# Side-chain swaps in a minibinder against human CEACAM7

The starting design is a helical minibinder of 90 residues, modelled against the Ig-like C2-type domain of the human cell adhesion molecule CEACAM7.

Target: PKPSITSNNFNPVENKDIVVLTCQPETQNTTYLWWVNNQSLLVSPRLLLSTDNRTLVLLSATKNDIGPYECEIQNPVGASRSDPVTLN

Starting design: SSLMSVREFLIKELGAKPEEVDYHLSRASKRLYGIFKLVGIEVSPEEIDRLFLDSPVEEIREELVKAPSDLDVLIQIIFVHVSSKIRKNQ

Backbone model:
């Protein structure tokens, strides 16, 4: 099944708002990966991942954080990637 | 050189009211605690509070002076910095 991304805020104020993106649904025996601008997620002081990688927190939004964002679920059977999500 | 805290910087150099600064720092501290609980980082609320009050401004002065002189923006810079300090100790 294809995952989806939910968020607390799709219209963050630059340099003021926190954005929480969650890969849904929560699934056992699953590895979660994140893609930003068609690349694997880059390490940044402004980005925080939960221990299971299902939740991505953007501590301070910038103009360069529009996306697109995608999450991917992987399990022994295969992988499935979400539709892209952008921030405004 | 001074051991000015980020709190003192906001009051003395930005000219923000102490009560307003303390409100925003406290709010930022509580938000960071909530985010750390969400993502599985264990840190005491007291340690987060201390870092928001006592972090030396010299750790991020360049970022603070380059940014717009807007309290909300500067608080967010401090917020990211405190998060980074805690994460480096994990």
């Amino acid at each position: 099944p294809k995952p989806s991304i939910t968020s607390n805020n799709f219209n963050p104020v630059e340099n003021k708002d926190i954005v929480v993106l969650t890969c849904q649904p929560e699934t056992q025996n699953t590895t979660y990966l994140w893609w930003v601008n068609n690349q694997s997620l880059l390490v940044s002081p402004r980005l925080l991942l939960s221990t299971d990688n299902r939740t991505l927190v953007l501590l301070s939004a910038t103009k360069n954080d529009i996306g697109p964002y995608e999450c991917e679920i992987q399990n022994p059977v295969g992988a499935s990637r979400s539709d892209p999500v952008t921030l405004n | 050189s001074s051991l000015m805290s980020v709190r003192e910087f906001l009051i003395k150099e930005l000219g923000a009211k102490p009560e307003e600064v303390d409100y925003h720092l406290s709010r930022a501290s509580k938000r960071l605690y909530g985010i750390f609980k969400l993502v599985g980082i264990e840190v005491s609320p007291e340690e987060i509070d201390r870092l928001f009050l006592d972090s030396p401004v010299e750790e991020i002065r360049e970022e603070l002076v380059k940014a717009p002189s807007d309290l909300d923006v500067l608080i967010q810079i401090i917020f990211v910095h405190v998060s980074s300090k805690i994460r480096k100790n994990q």

Two binder helices do most of the touching. Helix 2 lays R31, I35, F36, L38 and V39 across a largely nonpolar patch that includes target I18, V20, L48, V57 and L59. Helix 5 runs from target N15 and K16 to the stretch around target P45, using D72, V73, Q76, F79, V80 and R87. In the loop before it, binder D70 forms a salt bridge with target K16, as does D72. Three hydrogen-bonding residues reach the target's main chain: binder V39 pairs backbone to backbone with target T51, binder Q76 bonds to target L59, and binder R87 to target P45 and L47.

All structures and binding verdicts here come from computation, with nothing measured. Every swap is in the binder, and each mutant is compared with the parent sequence, meaning the best design up to that point.

## The edges of the site

The first mutant is L38W + D70E. In the parent sequence, L38 rests against target V20, and D70 pairs with target K16. The mutant is a poorer predicted binder. W38 reaches target T55 as well as V20, but E70 holds no lasting contact. Glutamate keeps the charge while adding a methylene, which may misplace the carboxylate. The lost salt bridge is a plausible cost, although the bulky tryptophan could also be responsible.

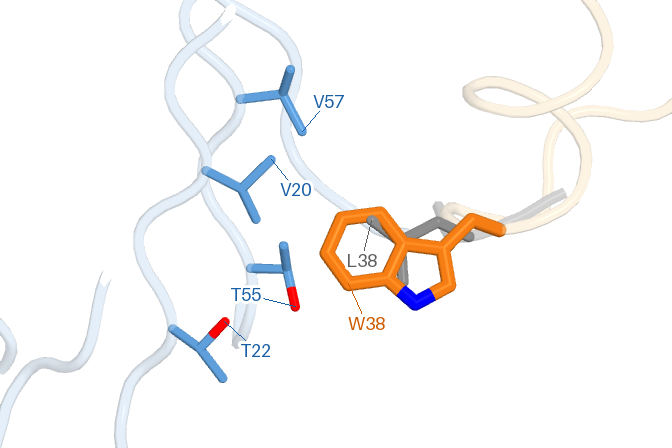
L38W near target V20, T22, T55 and V57, with the old side chain gray, the new one orange and target residues blue. Each close-up shows one of several predicted models, with close polar atoms joined by dashes; some don't hold up in repeat predictions, and the text doesn't count them.

## Helix 5 beside target P45 and R46

V80A trims a valine that nestles against target P45, R46 and L59. This swap is predicted to be strongly deleterious. The model can no longer place the binder with confidence, so there are no new contacts to read. Alanine suits a helix well, which suggests that the trouble is the loss of two methyl groups that fill space against the target.

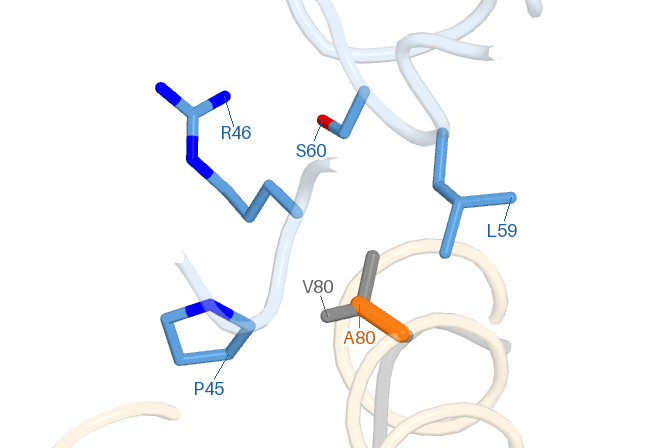
V80A beside target P45, R46, L59 and S60.

V80S puts a small polar residue in the same place among target P45, R46 and L59. By the model, this mutant is far less likely to bind, and its docking is also uncertain. A hydroxyl apparently cannot make up for the missing carbon. Together, the alanine and serine results suggest that this position needs nonpolar volume.

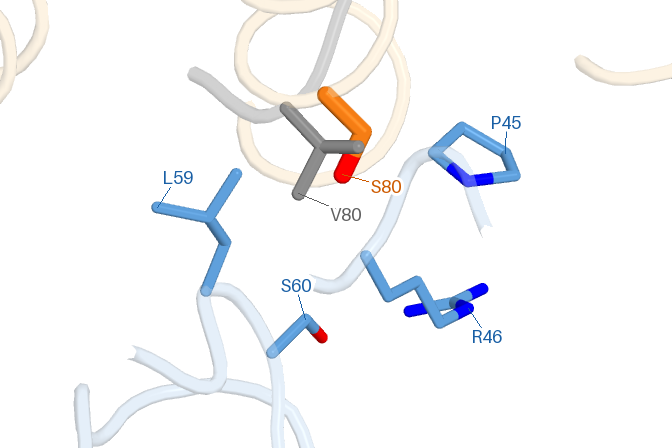
V80S beside target P45, R46, L59 and S60.

## Helix 2 over target I18

R31F replaces an arginine that lies against target I18. The swap is predicted to weaken binding greatly, and no reliable complex emerges. Phenylalanine might seem a natural partner for isoleucine, but arginine offers a flexible hydrocarbon stem with a tip that can stay in water. A rigid ring may be unable to play both roles.

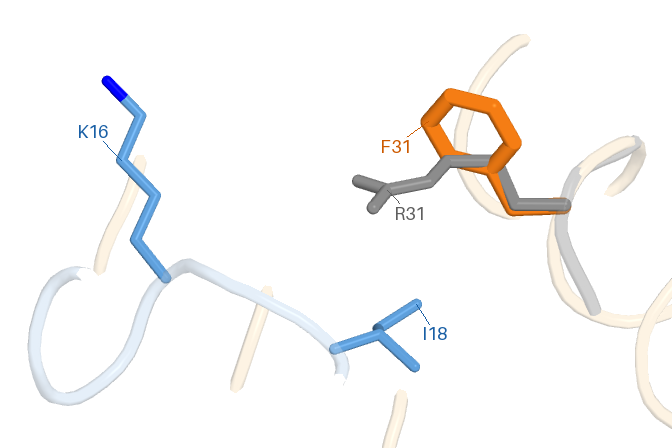
R31F with target K16 and I18.

R31H + I35E changes that arginine along with I35, which touches target I18, V57 and L59. The pair is predicted to be highly damaging. Again the binder has no dependable placement. Glutamate would bring a charge into a nonpolar cluster, where shedding water is costly, and histidine puts another ring at position 31. Either could account for the result.

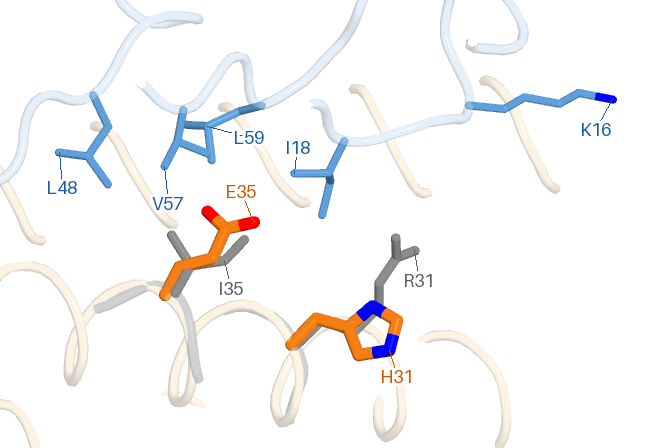
R31H + I35E laid onto the parent's pose, with target K16, I18, L48, V57 and L59.

## Binder loops outside the contact surface

L3H + S69N alters two loop residues, neither of which is in regular contact with the target. The mutant is a better predicted binder and becomes the parent sequence. H3 and N69 also stay off the target, so the contacts do not explain the gain. An indirect effect on the binder's shape is possible, but neither swap can be credited alone.

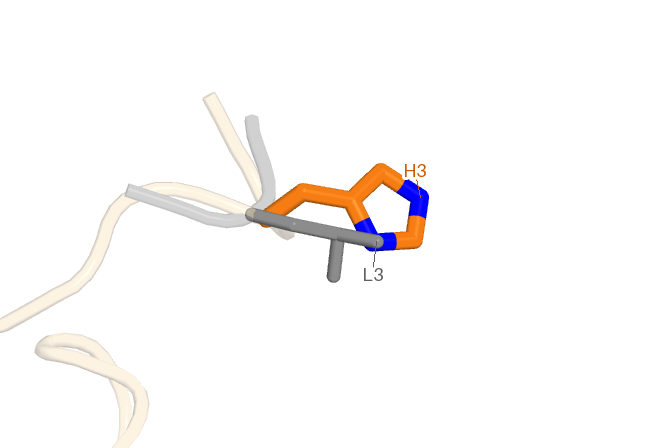
L3H, with no target residue close enough to be drawn.

## The nonpolar patch and target K16

In the new parent sequence, L38 only grazes target V20 and T55, while F79 sits against target I18 and L59. Changing both, as L38Y + F79M, is predicted to weaken binding. Y38 leans on target T55, and M79 keeps both of the phenylalanine's partners. Elsewhere, binder V39 loses its contacts with target L48 and L49, and binder D70 loses its salt bridge to target K16. The binder may be shifting to accommodate the tyrosine. Both mutants with an aromatic residue at 38 fare worse, though each carries a second swap.

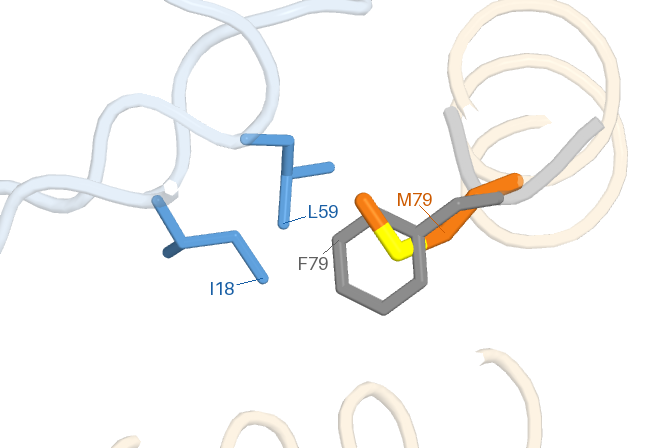
F79M next to target I18 and L59.

D72K reverses the charge of a residue that, in this parent, touches target K16 without a persistent salt bridge. The model makes this mutant less likely to bind. K72 still lies against target K16, so the contact survives, but it now brings two positive side chains together. Repulsion is the likely cost.

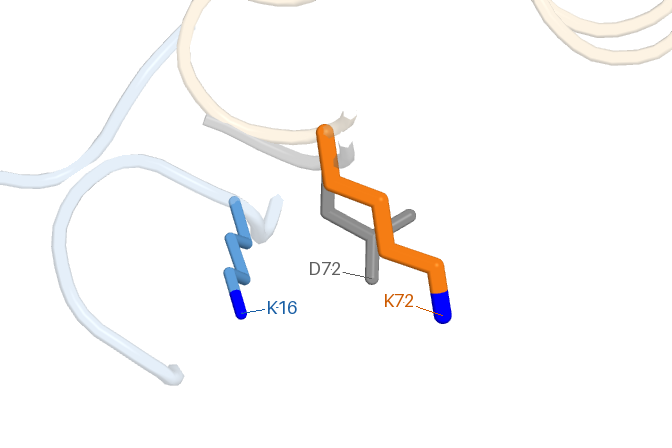
D72K alongside target K16.

F79L exchanges the ring that meets target I18 and L59 for a smaller, branched side chain. It is predicted to be beneficial, and it joins L3H + S69N in the parent sequence. L79 keeps only the contact with target L59. Binder L38 now settles against target T55, while binder I35 and V80 no longer reach target L59. Leucine may let the two helices seat more comfortably, although the contacts alone do not show why the trade pays. A side chain that touches more of the target is not always favored.

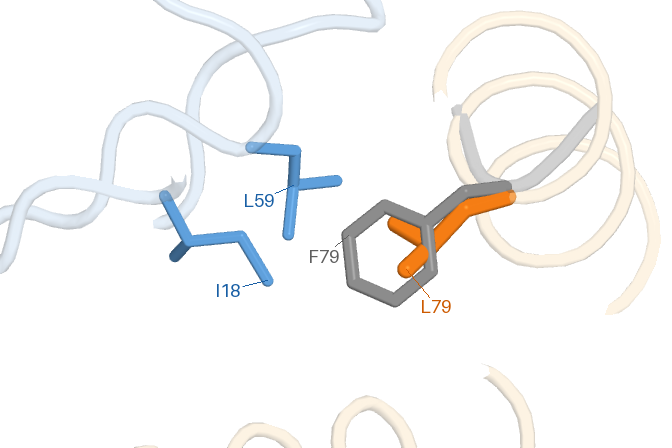
F79L next to target I18 and L59.

## The end of helix 2 and the start of helix 5

F36Y + V39K changes two neighbors of target L48. F36 rests on that leucine, while V39 touches target L48, L49 and S50 and makes the backbone hydrogen bond to target T51. The result is a much poorer predicted binder, for which the model finds no convincing arrangement. Both swaps add polar groups over a nonpolar surface, and the long lysine could also disturb the close approach of the two backbones. Their effects cannot be separated.

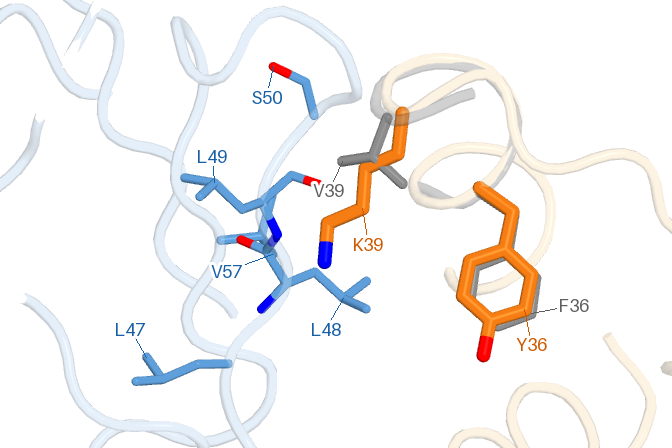
F36Y + V39K laid onto the parent's pose, with target L47, L48, L49, S50 and V57.

L38I + D72G modifies the leucine against target V20 and T55 and removes the side chain touching target K16. The combination is predicted to be roughly neutral, and the parent sequence stays. I38 just brushes target S50 and T55, and G72 has only glancing contact with target N15 and K16. Unless the two effects cancel, neither original side chain seems essential.

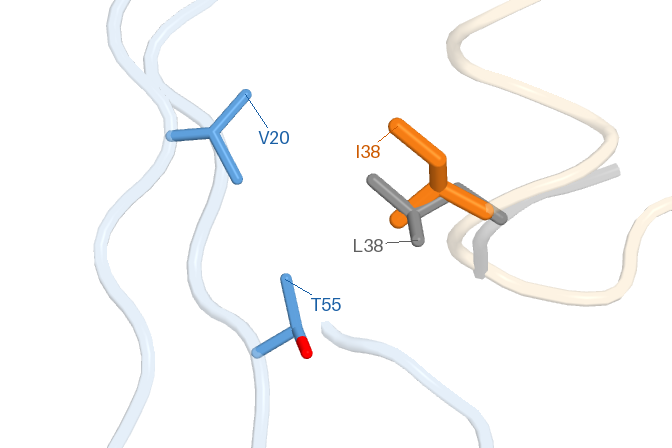
L38I near target V20 and T55.

## Both helices around target L48 and L59

In I35M + S83I, the isoleucine being replaced touches target I18 and V57, and the serine skims target L48 and L59. Binding is predicted to weaken sharply. The binder adopts a different pose, with M35 against target L48, S50, T55 and V57, and I83 against target I18. Added bulk at 83 or the altered shape at 35 may be incompatible with the original fit. Keeping a surface nonpolar does not appear sufficient to keep it complementary.

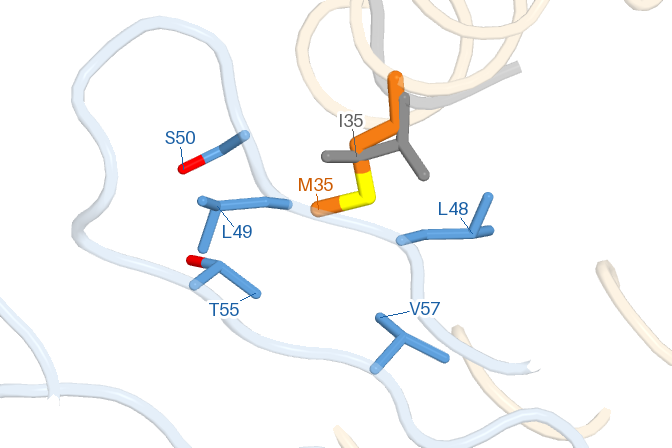
I35M with the old binder laid onto the new pose, showing target L48, L49, S50, T55 and V57.

## Helix 5 from target K16 to R46

D72V puts a nonpolar residue where aspartate touches target K16. The swap is predicted to be tolerated, with about the same standing as the parent sequence, and is not carried forward. V72 keeps the contact, and binder Q76 gains one with target S60. Along with the glycine and lysine mutants, this suggests that position 72 can do without a negative charge but is ill suited to a positive one.

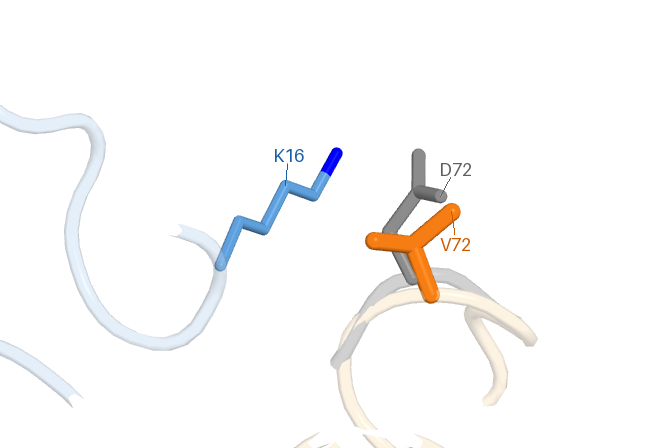
D72V alongside target K16.

V73W + V80D replaces two valines, V73 against target N15 and K16, and V80 against target P45 and R46. This mutant is much less likely to bind, by the model. W73 retains only target N15, and D80 gives up the valine's contacts for a hydrogen bond to target S60. Binder Q76 also moves off target K16 and touches S60. The loss of nonpolar packing at 80 fits the alanine and serine results, though the large tryptophan may add its own cost.

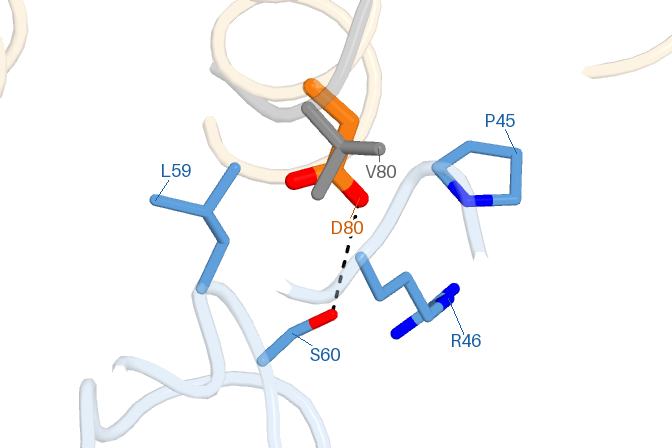
V80D beside target P45, R46, L59 and S60.

## Along helix 2 and the following loop

I35K + G40Y replaces the isoleucine on target I18 and V57 and a loop glycine that lightly meets target T51. The pair is predicted to be severely deleterious, and the binder's position becomes uncertain. Lysine, like glutamate before it, would put a charge on the nonpolar patch. Glycine just after a helix often takes backbone angles that other residues resist, so tyrosine could also distort the turn beside binder V39.

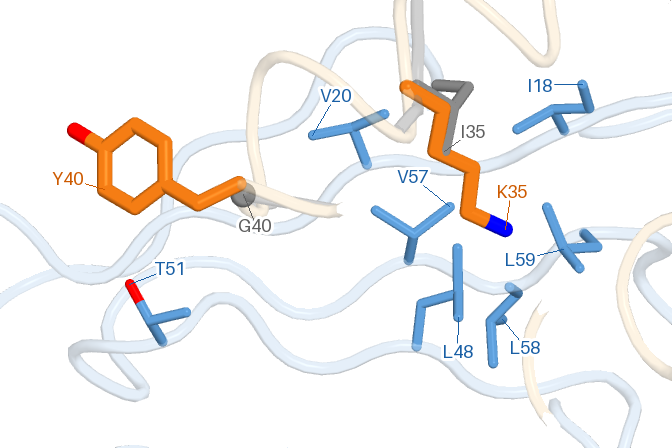
I35K + G40Y laid onto the parent's pose, with target I18, V20, L48, T51, V57, L58 and L59.

L32S shortens a leucine that makes only marginal contact with target L59. It is predicted to weaken binding, so the parent sequence stands. S32 has no consistent partner on the target. So faint a contact explains little, and the leucine may matter more for supporting helix 2 within the binder.

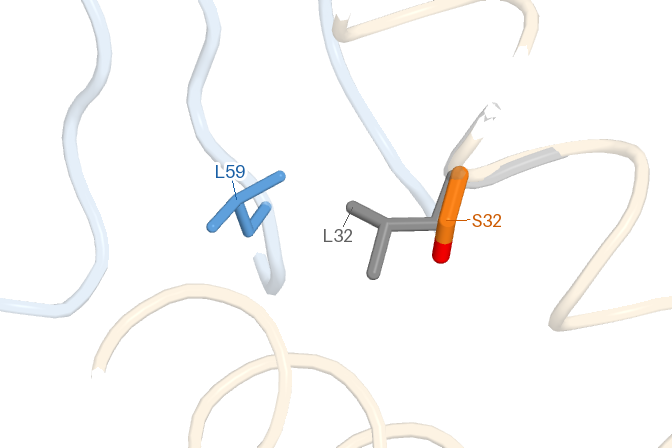
L32S near target L59.

## The resulting design and its interface

The best design overall carries L3H + S69N + F79L. It is a far better predicted binder than the starting design, and its interface is modelled with confidence.

Final design: SSHMSVREFLIKELGAKPEEVDYHLSRASKRLYGIFKLVGIEVSPEEIDRLFLDSPVEEIREELVKAPNDLDVLIQIILVHVSSKIRKNQ

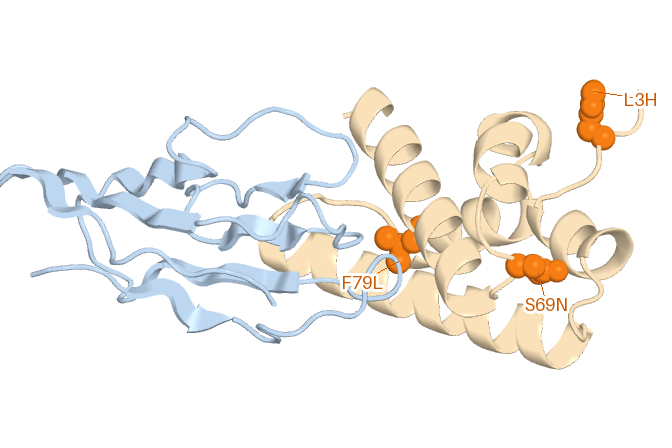
The whole final complex, with the target pale blue, the binder pale orange and the side chains that differ from the start as orange spheres.

The predictions favor a close-fitting nonpolar surface on helix 2, with binder I35 against target I18 and V57, F36 and V39 over target L48, and a moderately sized aliphatic residue at 38 near target V20 and T55. They prefer arginine to phenylalanine at 31, and leucine to serine at 32. On helix 5, they favor leucine over phenylalanine at 79, facing target L59, and valine over smaller or polar residues at 80, against target P45 and R46.

Around this core, the best model keeps binder V73 against target N15 and K16, the salt bridge from binder D70 to target K16, and the hydrogen bonds from binder V39, Q76 and R87 to the target's backbone. None of these is tested by a single swap. Position 72 accepts aspartate or valine about equally.

The predictions argue most directly against shrinking V80, putting phenylalanine at 31, or placing a positive charge at 72 beside target K16. Less certainly, because the evidence comes from paired swaps, they also disfavor charges at 35 or 39 and large aromatic side chains at 38.